# Fitting a nanobody to an AsnC family regulator

We begin on the surface that the binder covers, a patch where helices lie beside beta strands. The helices offer aromatic and aliphatic side chains among polar ones, while the strands offer backbone as well as side chains. This patch belongs to our target, an AsnC family transcriptional regulator from Pseudomonadota.

Here is the target: MLDPAKVGAGLTVFARVWFKTQDAEVTLRFAEAVRRFPEVMECYLTTGECDAVLRIVTADLHSYWRFQADHLTRIPSVLSVKTDVPMETLKRSYELPVR

And here is the starting nanobody: QVQLQESGGGLVQAGGSLRLSCTVSGRAFSNGIMGWFRQAAGKGREFVAAMILLTGKTYHTDSVKGRFTISKDSAKNTMYLQMNSLKPEDTAVYYCAHLDLGRPYTPDDPLYNWGQGTQVTVSS

Co-folded model of the target and the binder:
Amino acid sequence: MLDPAKVGAGLTVFARVWFKTQDAEVTLRFAEAVRRFPEVMECYLTTGECDAVLRIVTADLHSYWRFQADHLTRIPSVLSVKTDVPMETLKRSYELPVR
Amino acid sequence: QVQLQESGGGLVQAGGSLRLSCTVSGRAFSNGIMGWFRQAAGKGREFVAAMILLTGKTYHTDSVKGRFTISKDSAKNTMYLQMNSLKPEDTAVYYCAHLDLGRPYTPDDPLYNWGQGTQVTVSS
Repeated sequence: MLDPAKVGAGLTVFARVWFKTQDAEVTLRFAEAVRRFPEVMECYLTTGECDAVLRIVTADLHSYWRFQADHLTRIPSVLSVKTDVPMETLKRSYELPVR
Repeated sequence: QVQLQESGGGLVQAGGSLRLSCTVSGRAFSNGIMGWFRQAAGKGREFVAAMILLTGKTYHTDSVKGRFTISKDSAKNTMYLQMNSLKPEDTAVYYCAHLDLGRPYTPDDPLYNWGQGTQVTVSS
């Protein structure tokens, strides 16, 4: 079993996903599909330009593109996927702003 | 719309060096990924190296780490693969590949836009 640390730092990307149609059954099928992928760390339905945003973690860039091509775009509800690769993490916090 | 032209291939003896170039036209040298794949006779196309153009971060397959270096010249819209300490097993057709991060992809889109390839032959 490969240790992620032995293959270098992992790659985090954000995938923007558009659905073929905008109904609840499409959303349900997409959610069911993505739950089976350990590479998908977070998945949000969004109100903006795209229908969903996913945070995806893979070993490297090539592994991500294979995941996108072989799995993510193959989900029947998916029309298209656009990938955003973070240039740098400027801030990350897990503390809720309680004030 | 993206067009890729490789050059720099040829015949070289084991232990030698070559530098491959890939010149890109269209909107390619913006938000994208550029890489090199190779295909030996009778085998599938395999990943060699890639670069995320905006960050400059690079990735290499294990068999070429320390020997091959991927780089770019953004002013010339050109990516390079410097290949040192060449071995006969590096003999293959080398393909430049591009993926545009500025647009969405459908299931029908090819994974990469490909060049026509350049032959590298390493004699023992």

Residues are numbered sequentially along each chain, not by an antibody scheme. Every structure and change in binding here is computed, and none has been measured.

## 1. Glutamine in place of Tyr59

Glutamine in place of the binder's Tyr59, in CDR2, seems to help predicted binding. The starting design cannot be placed reliably on the target, so we have no earlier contacts to compare. Gln59 rests against the target's Asp60 and hydrogen-bonds to it and to the backbone of Leu61. A flexible amide plausibly suits these polar partners, and we keep it.

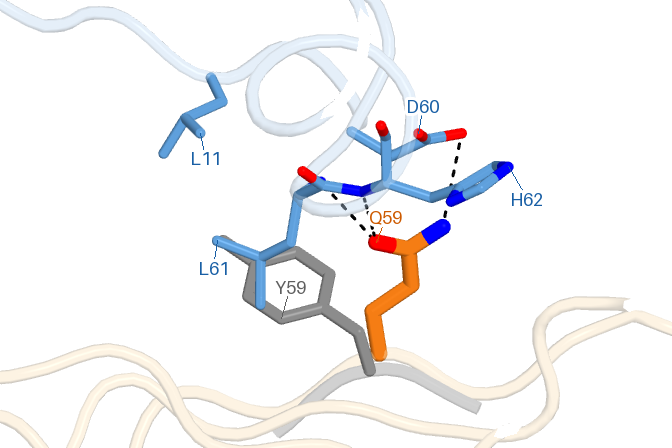
Glutamine (orange) in place of Tyr59 (gray), with the target's Leu11, Asp60, Leu61 and His62 in blue. The close-ups each come from a single predicted structure, whose polar contacts are dashed; the discussion ignores those that don't recur across predictions.

## 2. Phenylalanine in place of Ala50

Carrying phenylalanine in place of Ala50, in CDR2, the binder is about unchanged in predicted binding from the best design so far. Alanine only grazes the target's Leu61, whereas the ring lies against Leu61 and His62. Elsewhere, the binder's Leu101 trades the target's Thr83 for Trp65, which the binder's Tyr112 leaves. Gains and losses may cancel, and alanine stays.

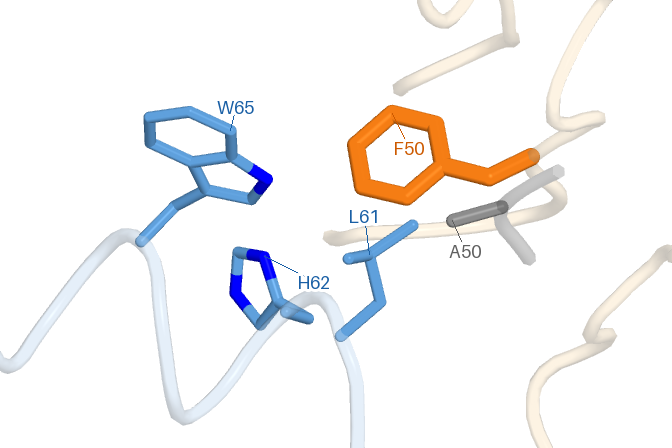
Phenylalanine in place of Ala50, with the target's Leu61, His62 and Trp65.

## 3. Histidine in place of Pro107

The variant with histidine in place of Pro107, in CDR3, is predicted to bind more strongly than the best design so far. Proline sits against the target's Thr73, and histidine reaches Arg74 as well. Removing proline also frees the backbone, so the added contact need not be the cause. We carry histidine forward.

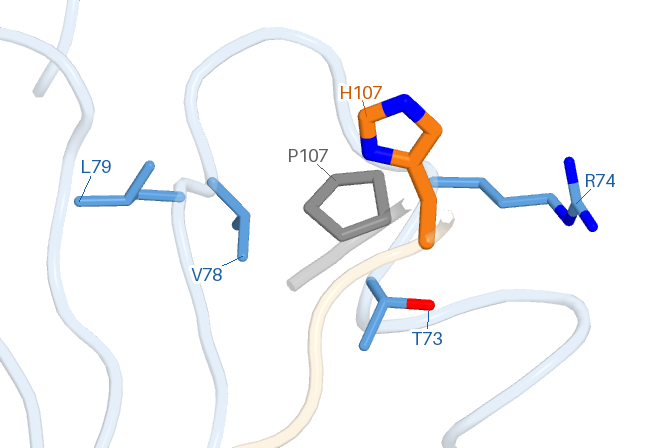
Histidine in place of Pro107, with the target's Thr73, Arg74, Val78 and Leu79.

## 4. Leucine in place of Tyr112

The predicted effect of leucine in place of Tyr112, in CDR3, is roughly neutral. Tyrosine hydrogen-bonds to the target's His62 and leans on His62 and Trp65, while leucine finds no lasting contact. The binder's Leu111 also loses Trp65, but its Ala97 picks that ring up, and its Gln59 gains hydrogen bonds to the target's Asp60 and His62 backbone. These shifts may compensate. We do not adopt this variant.

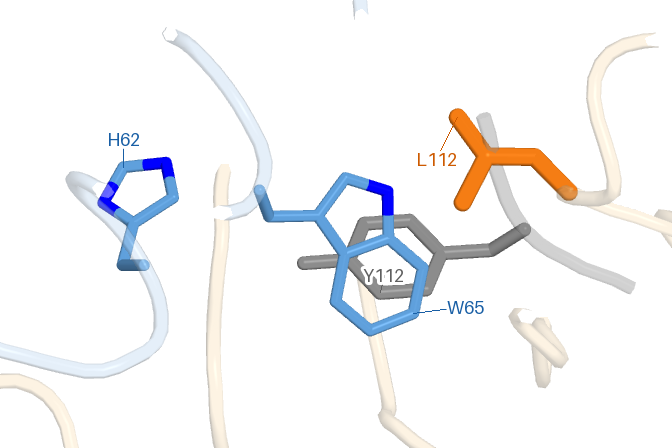
Leucine in place of Tyr112, with the target's His62 and Trp65.

## 5. Serine in place of Gln59

Set serine in place of the binder's Gln59 against the best design so far, and predicted binding is weaker. Glutamine contacts the target's Asp60 and Leu61 and hydrogen-bonds to the Leu61 backbone; serine scarcely reaches either residue. The bond between the binder's Tyr112 and the target's His62 goes too. Serine is polar but probably too short, so glutamine stays.

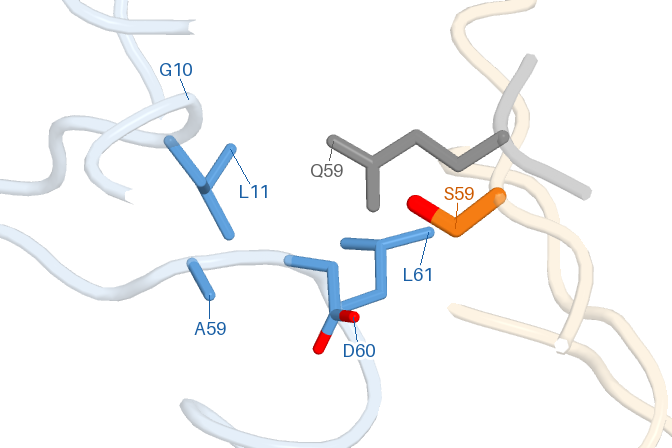
Serine in place of Gln59, with target residues including Asp60 and Leu61.

## 6. Tyrosine in place of Leu111

Tyrosine in place of Leu111, in CDR3, yields a binder expected to grip less firmly than the best design so far. Leucine nestles against the target's Trp65 and Ala69. Tyrosine keeps Ala69 but exchanges Trp65 for contact and a hydrogen bond with Thr73. Covering the nonpolar tryptophan ring appears to be worth more than that bond, and we retain leucine.

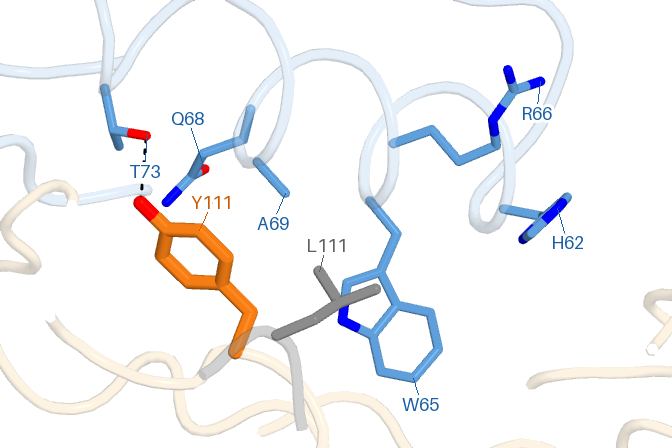
Tyrosine in place of Leu111, with target residues including Trp65, Ala69 and Thr73.

## 7. Proline in place of Ala50, isoleucine in place of Thr106

Proline in place of Ala50, in CDR2, together with isoleucine in place of Thr106, in CDR3, seems to hurt predicted binding badly. Proline loses alanine's faint contact with the target's Leu61. Threonine skims the target's Thr73, Leu79 and Ser80, and isoleucine skims only Leu79 and Ser80.

Although the binder's Tyr105 gains the target's Ala69 and Thr73, CDR2 loosens: its Ile52 leaves the target's Leu61, and its Gln59 loses both the Asp60 contact and the Leu61 backbone bond. Proline may distort the strand supporting CDR2, but we cannot separate the mutations. Neither is kept.

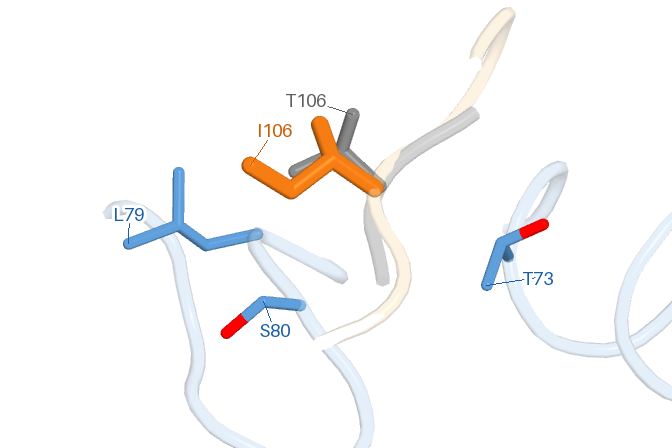
Isoleucine in place of Thr106, with the target's Thr73, Leu79 and Ser80.

## 8. Glycine in place of Thr106

Carrying glycine in place of Thr106, the binder is impaired in modelled binding relative to the best design so far. Both residues merely brush the target's Thr73, Leu79 and Ser80. Yet the binder's His107 loses the target's Thr73, and the binder's Tyr112 loses its hydrogen bond to the target's His62. Perhaps threonine maintains a loop shape that flexible glycine cannot. Threonine stays.

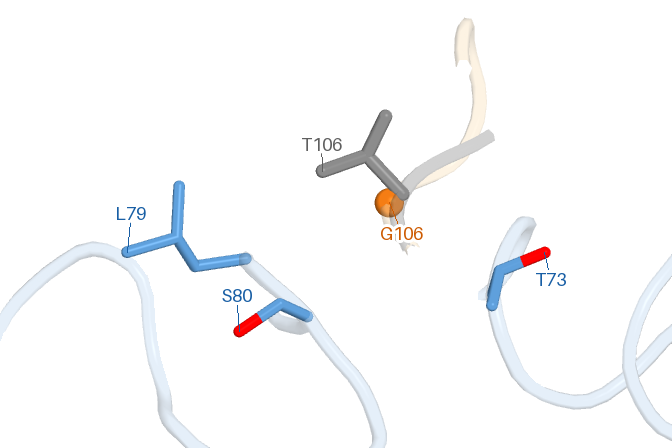
Glycine in place of Thr106, with the target's Thr73, Leu79 and Ser80.

## 9. Tyrosine in place of Leu99, leucine in place of Tyr112

The variant with tyrosine in place of Leu99 and leucine in place of Tyr112, both in CDR3, is predicted to bind far more strongly than the best design so far. Leu99 meets only the target's Trp65. Tyr99 keeps that contact and extends to the target's Gln68 and Thr83, hydrogen-bonding to both and so bridging helix and strand. The binder's Leu112 gives up the target's His62 but still touches Trp65.

Since leucine at 112 is about neutral alone, we can infer that Tyr99 supplies much of the gain, though the two may cooperate. Both go forward.

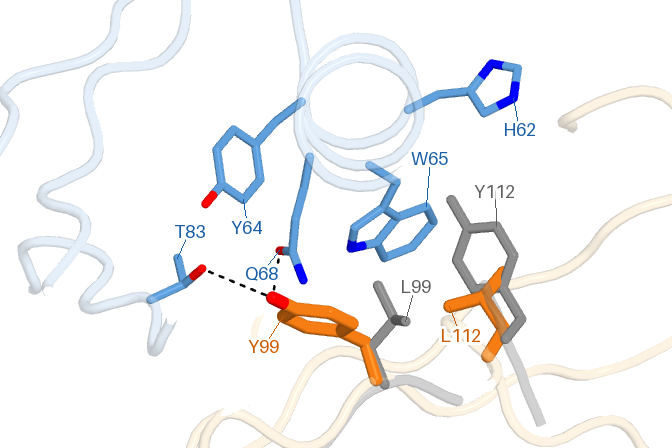
Tyrosine in place of Leu99 and leucine in place of Tyr112, with the target's His62, Tyr64, Trp65, Gln68 and Thr83.

## 10. Tryptophan in place of Tyr105

The computed effect of tryptophan in place of Tyr105, in CDR3, is detrimental. Either residue makes a backbone-to-backbone hydrogen bond with the target's Val81, and tryptophan also presses on Thr73 and Val81. The binder's Leu101 backbone gains a bond to the target's Lys82, and the binder's Pro104 meets the target's Trp18. Meanwhile, the binder's His107 leaves the target's Thr73 and Arg74 for a bond to the Val78 backbone. The larger ring may push the loop into a poorer arrangement, so we keep tyrosine.

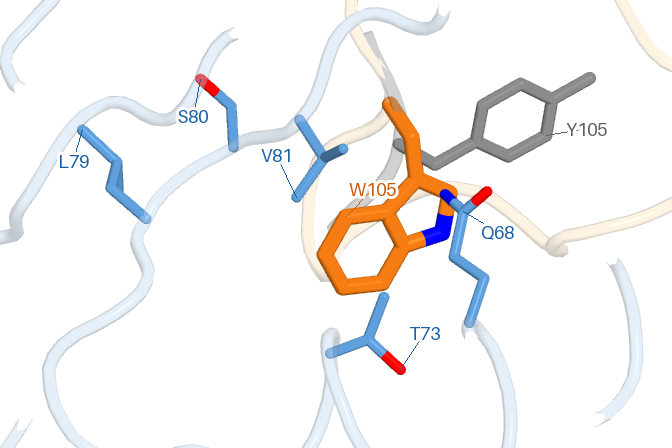
Tryptophan in place of Tyr105, with target residues including Thr73 and Val81.

## 11. Lysine in place of Tyr99

Compare lysine in place of the binder's Tyr99 with the best design so far, and predicted binding is far weaker. Lysine still lies along the target's Trp65, but the packing and hydrogen bonds with Gln68 and Thr83 vanish. Like leucine, it fails to span this site, which suggests that a rigid ring tipped with a hydroxyl is what fits. Tyrosine stays.

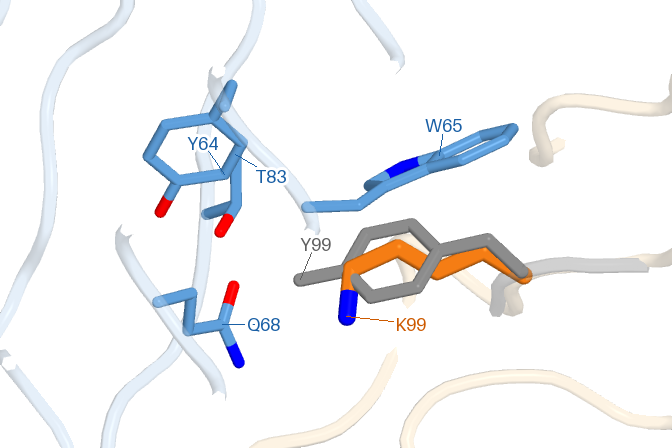
Lysine in place of Tyr99, with the target's Tyr64, Trp65, Gln68 and Thr83.

## 12. Glutamate in place of Arg103

Glutamate in place of Arg103, in CDR3, yields a binder predicted to grip far less firmly than the best design so far. Arginine only grazes the target's Val81 and Lys82, and glutamate grazes Val81. These contacts do not explain so large a loss, although the reversed charge could act at a distance. We retain arginine.

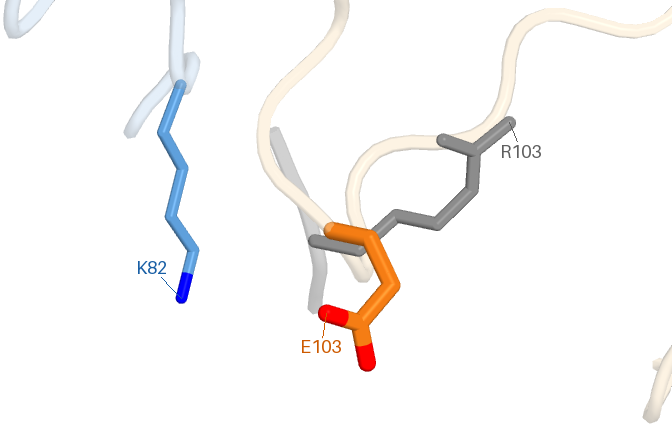
Glutamate in place of Arg103, with the target's Lys82.

## 13. Lysine in place of His107

Lysine in place of the binder's His107 seems hardly to matter for predicted binding. Histidine touches the target's Thr73 and Arg74, while lysine keeps only Thr73. The Arg74 contact therefore looks dispensable, and the earlier gain here may owe more to removing proline. With no clear advantage for lysine, histidine stays.

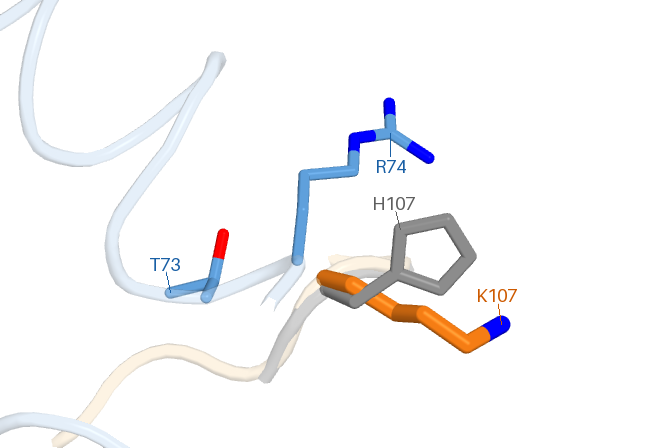
Lysine in place of His107, with the target's Thr73 and Arg74.

## 14. Glutamate in place of His107

Carrying glutamate in place of His107, the binder is severely impaired in predicted binding relative to the best design so far. Histidine rests on the target's Thr73 and Arg74, and you might expect glutamate to pair with that arginine. But the variant has no trustworthy placement, so no contacts can explain the loss. We keep histidine.

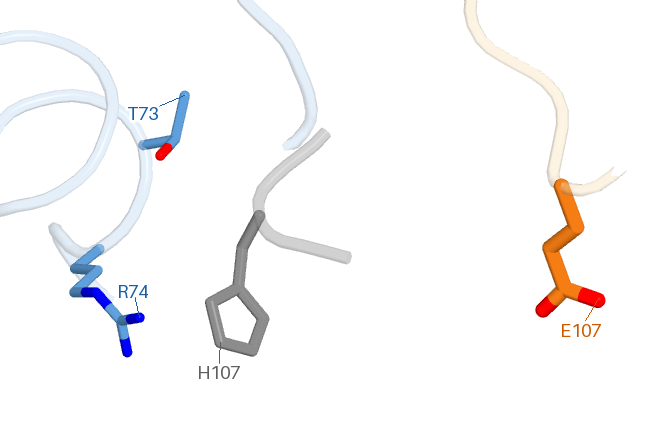
Glutamate in place of His107, laid onto the earlier design's pose, with the target's Thr73 and Arg74.

## 15. Phenylalanine in place of Leu101, tyrosine in place of Pro104

The variant with phenylalanine in place of Leu101 and tyrosine in place of Pro104, both in CDR3, is predicted to bind far less strongly than the best design so far. Phenylalanine meets the target's Thr83 and Val85, as leucine does. Tyrosine retains proline's contact with the target's Lys82 and adds Trp18. The binder's Gln59 stops packing against the target's Leu61 but gains hydrogen bonds to Asp60 and the His62 backbone. The contacts leave the loss unexplained, and neither mutation can be blamed alone. We drop both.

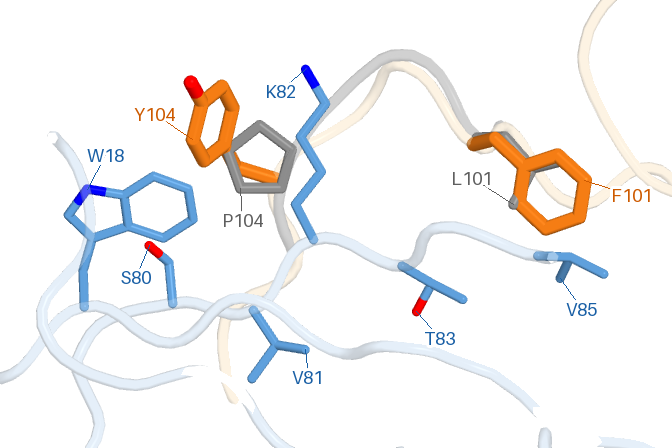
Phenylalanine in place of Leu101 and tyrosine in place of Pro104, with target residues including Trp18, Lys82, Thr83 and Val85.

## 16. Arginine in place of Leu101

The predicted effect of arginine in place of the binder's Leu101 is strongly detrimental. Leucine lies against the target's Thr83 and Val85, whereas the arginine variant cannot be positioned with confidence. A long, charged side chain may be ill suited to this fairly nonpolar spot, though we have no new contacts to check that against. Leucine stays.

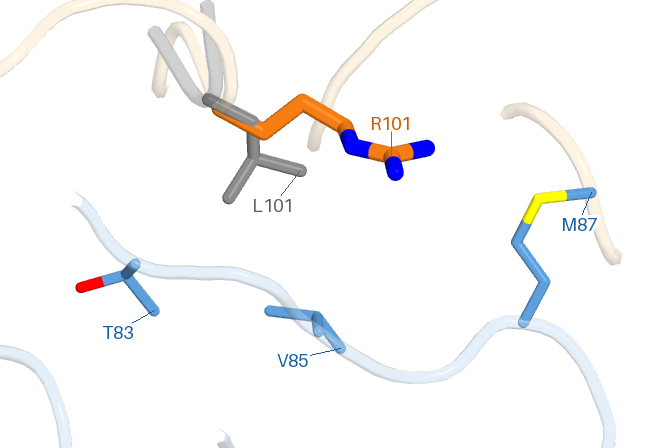
Arginine in place of Leu101, with the target's Thr83, Val85 and Met87.

## What this target wants

The best design overall is variant 9, which carries Gln59, Tyr99, His107 and Leu112. It is predicted to bind far better than the start, with a confidently modelled interface.

Here is its sequence: QVQLQESGGGLVQAGGSLRLSCTVSGRAFSNGIMGWFRQAAGKGREFVAAMILLTGKTQHTDSVKGRFTISKDSAKNTMYLQMNSLKPEDTAVYYCAHYDLGRPYTHDDPLLNWGQGTQVTVSS

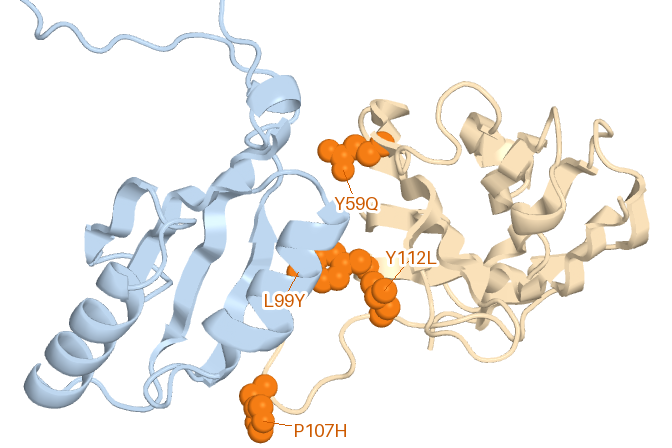
The final complex, with the target pale blue, the binder pale orange and the side chains that differ from the start as orange spheres.

The predictions favor a nonpolar cradle for the target's Trp65, formed by the binder's Ile33, framework Phe37 and Phe47, and Tyr99, Leu111 and Leu112. Within it, they favor tyrosine at 99, whose hydroxyl can reach the target's Gln68 and Thr83. At binder position 59, they favor glutamine, long enough to bond to the target's Leu61 backbone.

Along the strand, the favored binder sets Leu101 against the target's Thr83 and Val85, Pro104 against the target's Lys82, and the Tyr105 backbone against that of the target's Val81. Histidine or lysine serves at binder position 107, beside the target's Thr73.

In the binder, the predictions argue against glutamate at 103 or 107, lysine at 99, arginine at 101, serine at 59, glycine at 106, and the bulkier rings tried at 105 and 111. They favor keeping the target's Trp65 covered and bridging its helix and strand over simply adding contacts.